Student: How can a nanobody grip a protein surface where charged side chains, which like to stay in water, lie among aromatic and other uncharged ones? The target is a DUF3055 family protein from Radiobacillus.

Target sequence: MEANEMGKSFLEDKHIQIPARKVSFKGKYYRYDLLVVEEKEEDGNRIVLDLNGNRFTHMKLEDVEKEGFLEHALQLTEIEAEDIKPFLREILS

Starting nanobody: QVQLVETGGGLVQPGGSLRLSCTASGFTSRINAMTWYRQAPGKQRELVAVIDIDDGDTNYTDSVRGRFTISRDNTKNMVYLQMNSLKPEDTAVYYCNVNRLQSWGQGTQVTVSS

This is the structural model for those sequences.
């Protein structure tokens, strides 16, 4: 073991494998590429990454229907949010 | 840092044509789609056209369908918007974007006036 970085230490350093779905689909105007990562935490919570927009959020199925949630969490227009909802309903169910 | 540069705007009479160009640079990720938007004074930026880089599919907002054509040059990191049959309501600052990013260029002004 050789470390020459002064003052550096990890609070946690684990190598993990985690289930994820990578999906691509077309909406009315745009193509979407999402990565949906299942965390080991409870309650169906997922990390949803918008690979095109470089944004991500934690969310559950019930959040999909909250007014303004997708637009705010992923910085989407109303059109983009409406495109993604049917696919997220399927993915998160 | 992503840099987006729009060119080709100008003043044109109704019925005229313009061709806009967009150069995109500074990416660390793959470009999957390129898009043109426009913003008129006092209005929100709106979608105009999109092209999927992988399969070449295009789409347009209804107000420009049949008049505008988005295209790309794969050998150059460029996208174009050919605008034909221009109308006064097409007057706006036109912006390009890649992958629906929140980073914007200065845009290029298009003014359609008699």

Tutor: It has to repay the cost of displacing that water by matching both shape and charge. All structures and outcomes here are computed predictions, so real binding may differ. Numbering runs sequentially along each chain, not by an antibody scheme. Mutations are always in the binder, and each mutant is compared with the parent, the best design so far.

Student: The starting design has no reliable placement, so its contacts are unknown. What does N59W+R100Y, in CDR2 and CDR3, do?

Tutor: Computed binding goes down. The placement stays uncertain, and neither aromatic can be blamed individually.

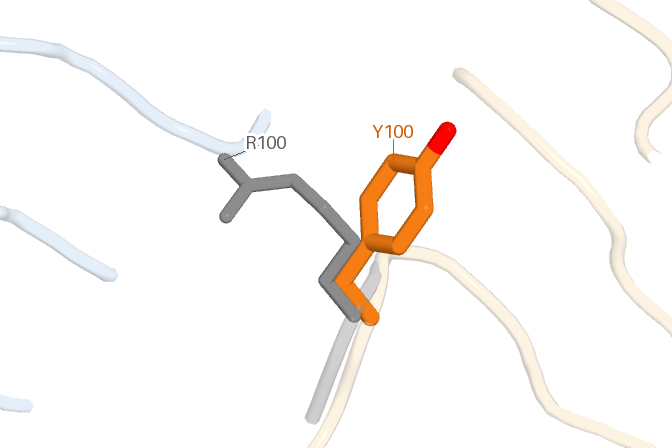
R100Y, with no target residue near enough to draw; close-ups show old side chains gray, new ones orange and target residues blue. The close-ups each come from a single predicted structure, whose polar contacts are dashed; the text counts only contacts that most of the models share.

Student: And N99G, removing a CDR3 side chain?

Tutor: The predicted effect is negative. Glycine may loosen the loop, but there is no dependable structure to judge from.

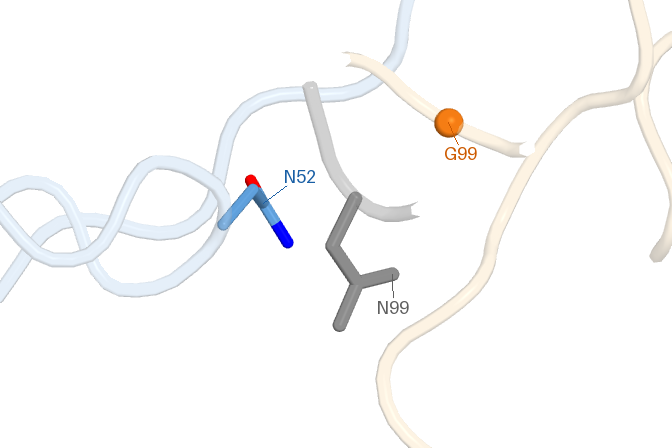
N99G beside target N52.

Student: What about D54W, trading a CDR2 acid for a bulky ring?

Tutor: It is predicted to weaken binding. The complex remains ill-defined, leaving the cause open.

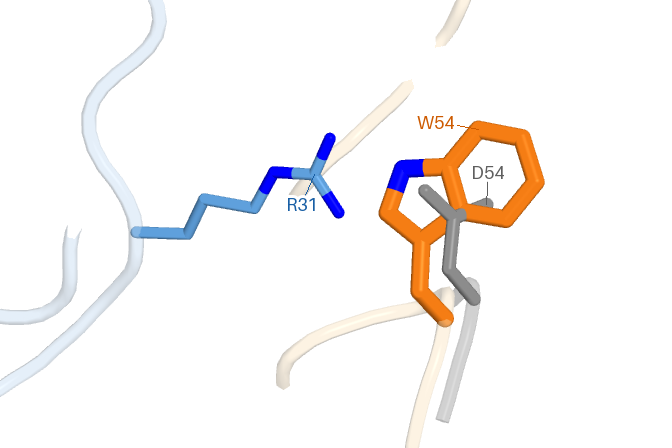
D54W beside target R31.

Student: And T35I+R100N, in CDR1 and CDR3?

Tutor: Predicted binding is reduced, again without trustworthy contacts to explain it. The starting design remains the parent.

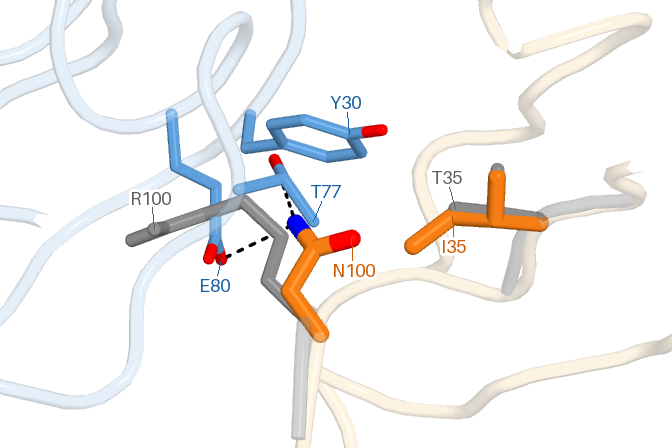
T35I+R100N with target Y30, T77 and E80.

Student: N32Y replaces a small CDR1 amide, also without known contacts, with an aromatic ring. What happens?

Tutor: Computed binding goes up, and a definite pose emerges. The tyrosine lies against target R31, D33 and L51, where its broad face probably covers surface that asparagine cannot. This becomes the parent.

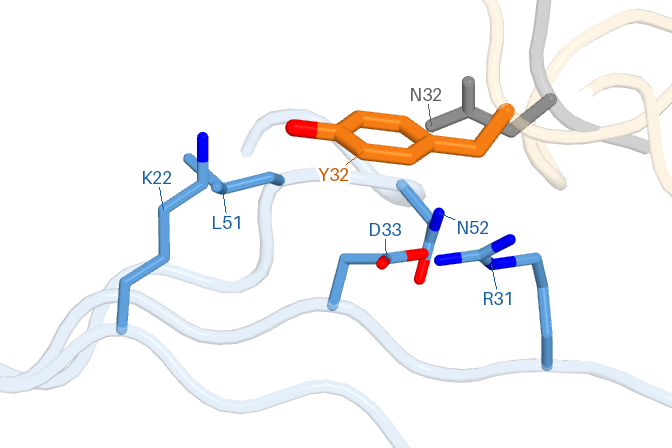
N32Y with target K22, R31, D33, L51 and N52.

Student: In CDR3, binder L101 only brushes target N52, G53 and N54. How does L101D fare?

Tutor: The modelled interface deteriorates and the pose becomes uncertain. That target loop offers no positive charge, so aspartate might shed water without gaining a partner.

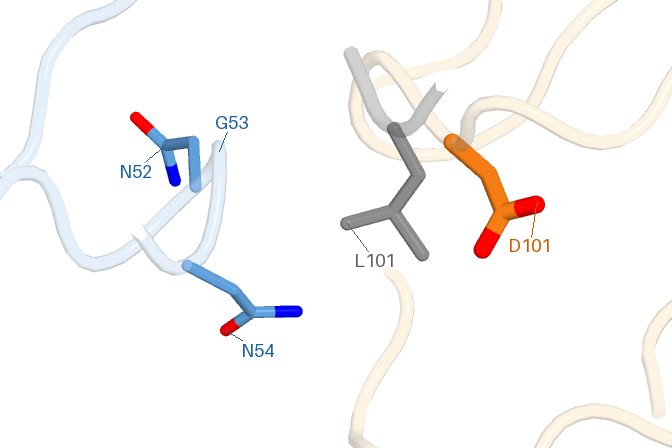
L101D with target N52, G53 and N54.

Student: What of Y32L+R100S? Binder Y32 touches target R31, D33 and L51, while binder R100 rests against target Y30 and Y32 and forms salt bridges with target D50 and E80.

Tutor: Computed binding drops sharply, with no reliable pose left. Leucine lacks the flat ring, and serine has neither arginine's reach nor its charge. Either loss could be responsible.

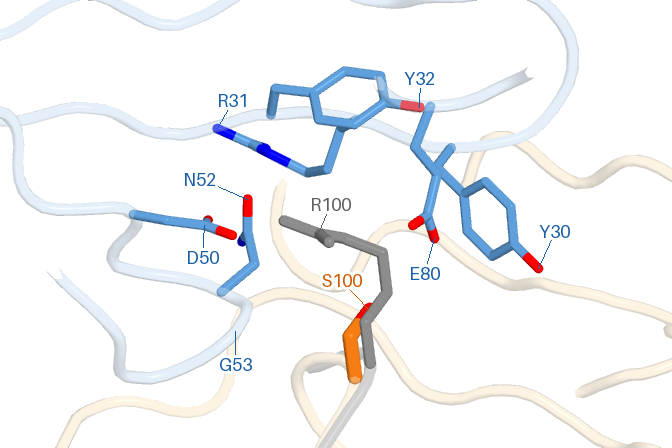
R100S with target Y30, Y32, D50 and E80 among its neighbors.

Student: And L101S, at that light contact with the target's N52 loop?

Tutor: Predicted binding is reduced, and the placement is again doubtful. Serine is uncharged, so charge cannot be the whole story here. The slight original contacts explain little.

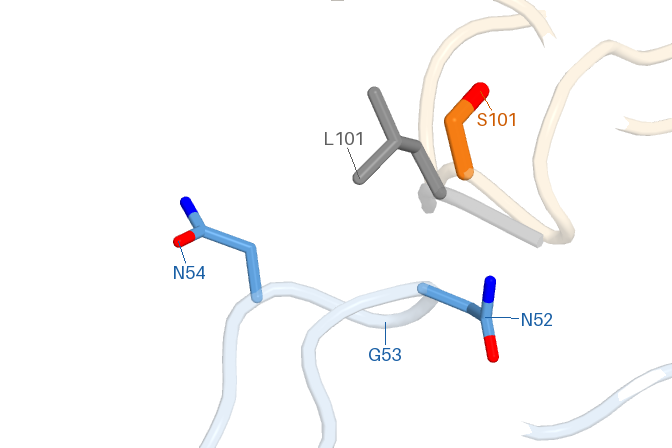
L101S with target N52, G53 and N54.

Student: In CDR2, binder V50 just grazes target Y29 and Y30. What does V50A do?

Tutor: It is predicted to weaken binding greatly, and the pose is no longer clear. Valine's branches may fill space beside the rings or support neighboring binder residues.

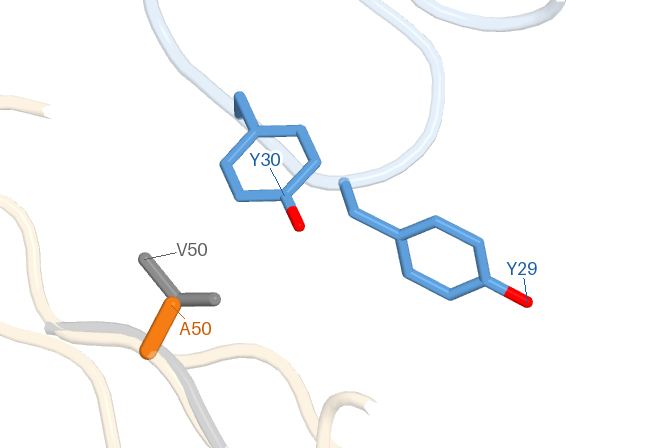
V50A with target Y29 and Y30.

Student: Binder T35 makes no consistent contact with the target. What about T35P alone?

Tutor: The modelled interface improves. Proline makes no consistent contact either, but binder R100 now touches target N52, and their backbones share a hydrogen bond. The effect seems indirect, perhaps through proline's restricted backbone. The parent now carries N32Y+T35P.

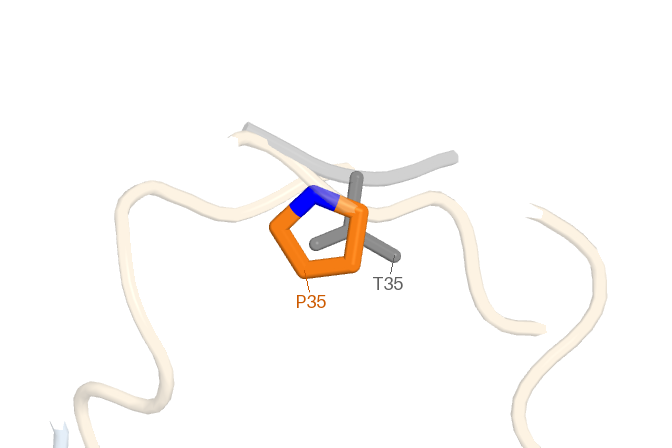
T35P, with no target residue near enough to draw.

Student: In CDR2, binder D52 forms a salt bridge with target R31. What follows from D52E?

Tutor: Computed binding goes down steeply, and the pose becomes unreliable. The charge is the same, so the extra methylene probably misplaces the carboxylate or crowds the site.

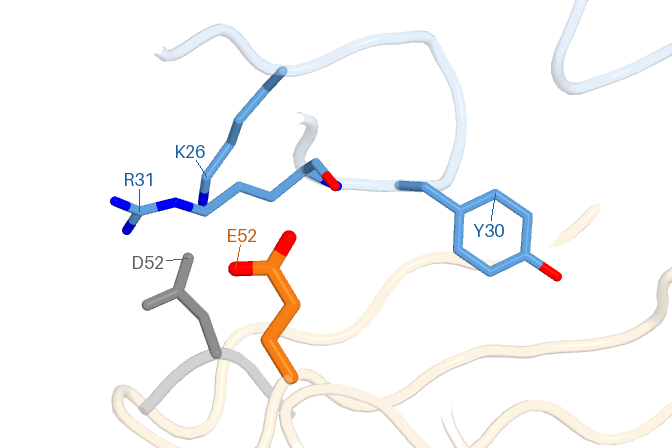
D52E with target K26, Y30 and R31.

Student: And D52Y+D57A? These CDR2 aspartates pair with target R31 and K26, respectively.

Tutor: The predicted effect is strongly negative, with no settled placement. Both basic residues lose an acidic partner, a plausible cause, though the shares cannot be separated.

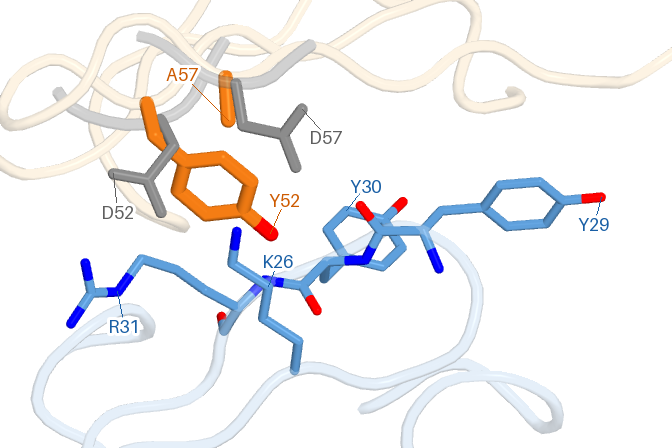
D52Y+D57A with target K26, Y29, Y30 and R31.

Student: Binder N59 hydrogen-bonds to the backbone of target K28 and leans against target Y29. How about N59E?

Tutor: Predicted binding is much reduced, leaving the pose in doubt. Asparagine can donate a hydrogen bond to a backbone carbonyl, while glutamate is longer and cannot. That may outweigh any attraction to the lysine.

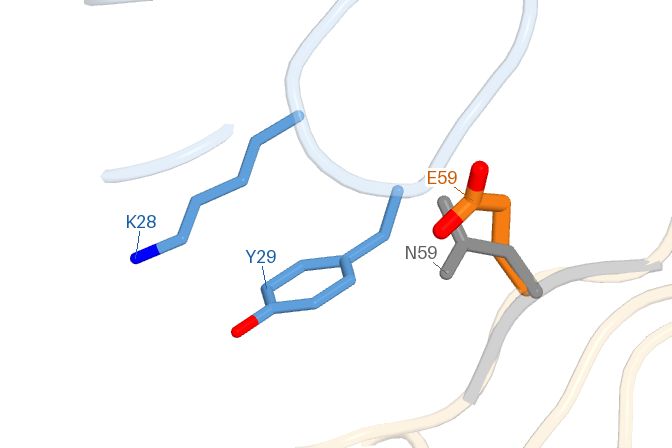
N59E with target K28 and Y29.

Student: What about D57N+N59L, altering both the salt bridge to target K26 and that backbone bond?

Tutor: The modelled interface deteriorates badly and loses its clear arrangement. Sizes hardly change, which suggests that the missing charge, the missing amide or both matter.

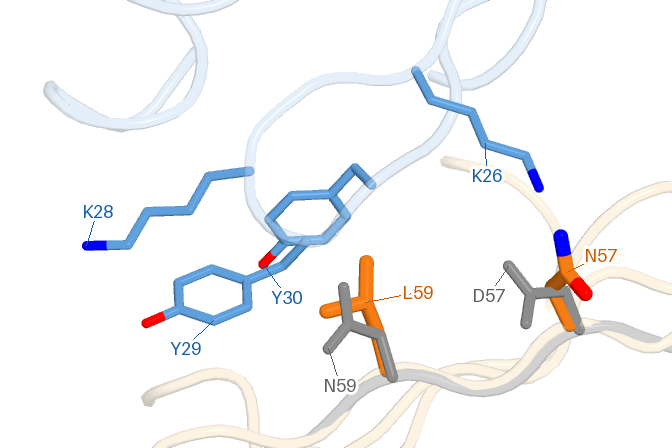
D57N+N59L with target K26, K28, Y29 and Y30.

Student: Binder N99 sits against target N52. What does N99S do?

Tutor: Computed binding falls a long way, although serine still touches that residue. The contacts do not explain it. Since glycine also fared poorly, asparagine may help shape CDR3.

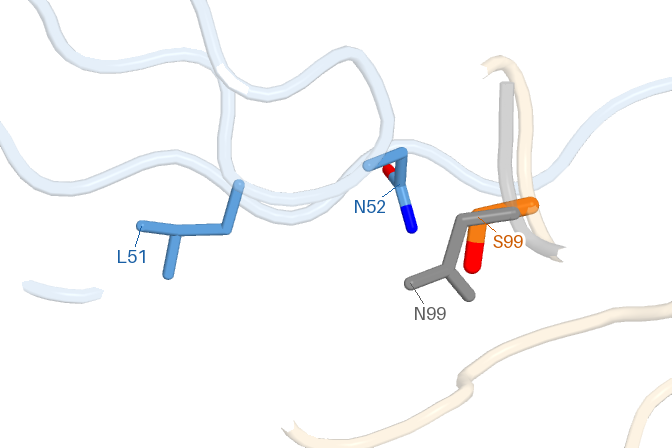
N99S with target L51 and N52.

Student: And A33Q+D54M? Binder A33, in CDR1, touches target R31, and binder D54 forms a salt bridge with it.

Tutor: The pair is predicted to strengthen binding greatly. Glutamine lies against target Y30 and R31 and hydrogen-bonds to the R31 backbone and to target N52. Methionine gives up the salt bridge but nestles against R31.

Elsewhere, binder N59 shifts its backbone bond from target K28 to Y29, binder T61 meets that tyrosine, and binder R100 pairs with target E80. Binder R30 is no longer near the like-charged target R31, while binder Y32 leaves target L51. The new hydrogen bonds and flexible methionine may both help, but neither mutation is tested alone. Both join the parent.

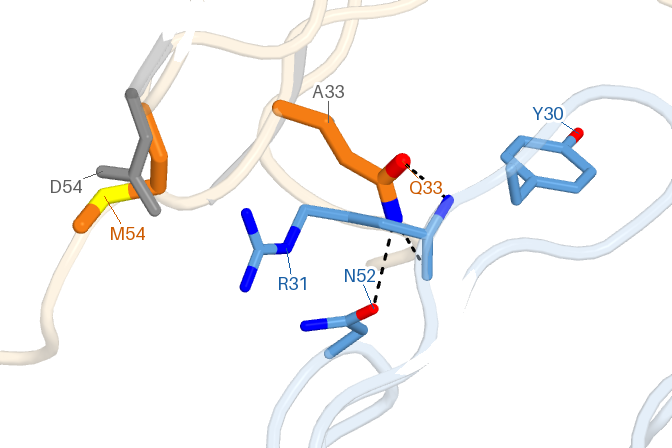
A33Q+D54M with target Y30, R31 and N52.

Student: Binder D52 now forms salt bridges with both target K26 and R31. What about D52W?

Tutor: Predicted binding is greatly reduced. Tryptophan touches target K26, Y29, Y30 and R31, but both salt bridges vanish. Binder Q33 loses its bond to target N52 while gaining one to the target Y29 backbone, and binder R65 approaches the like-charged target K28. Given the glutamate result too, this position seems to need an acid that is also short.

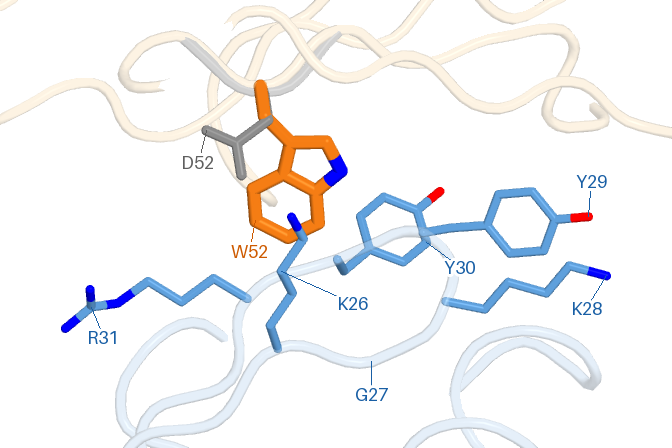
D52W with target K26, Y29, Y30 and R31 among its neighbors.

Student: Binder L101 now rests against target N54. What does L101G do?

Tutor: Predicted binding is essentially unchanged, with glycine just skimming target N52. Leucine seems dispensable in this parent; aspartate and serine were tried in an earlier, perhaps more fragile one. The parent is kept.

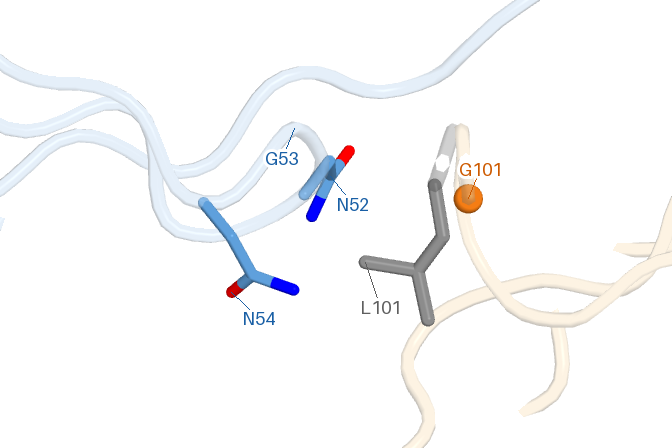
L101G with target N52, G53 and N54.

Student: Which design is best overall?

Tutor: The one carrying N32Y+A33Q+T35P+D54M. Its interface is confidently modelled, and its predicted binding is far better than the starting design's.

Its sequence: QVQLVETGGGLVQPGGSLRLSCTASGFTSRIYQMPWYRQAPGKQRELVAVIDIMDGDTNYTDSVRGRFTISRDNTKNMVYLQMNSLKPEDTAVYYCNVNRLQSWGQGTQVTVSS

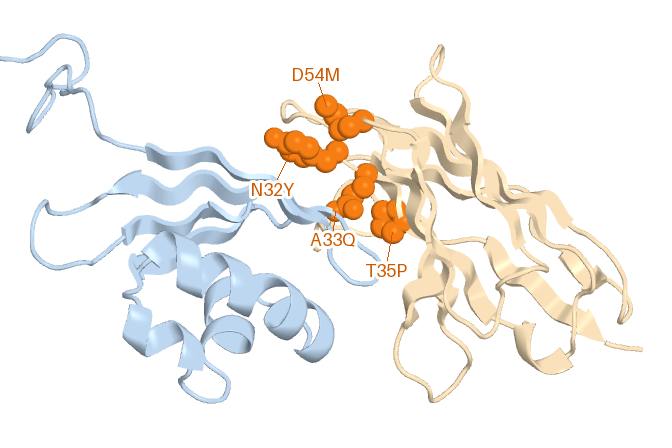
The final complex, with the target pale blue, the binder pale orange and changed side chains as orange spheres.

Student: So what does this target want from a binder?

Tutor: The predictions favor complementary charges around close packing. Binder aspartates 52, 55 and 57 face target K26, with D52 also engaging target R31. Binder R100 answers target D50 and E80, though it was never changed alone.

Target Y29 and Y30 are covered by binder V50 and framework L47. Binder P35 now also touches Y30, and framework Y37 hydrogen-bonds to it. Around target R31, the predictions favor an aromatic at binder position 32 and, as a pair, glutamine at 33 and methionine at 54. They also favor asparagines at binder positions 59 and 99, meeting the target's Y29 backbone and N52, respectively.

They argue against lengthening or neutralizing binder D52, shrinking V50 or N99, and putting an acid at 59. Even a light contact can matter, and touching more residues need not make up for lost salt bridges.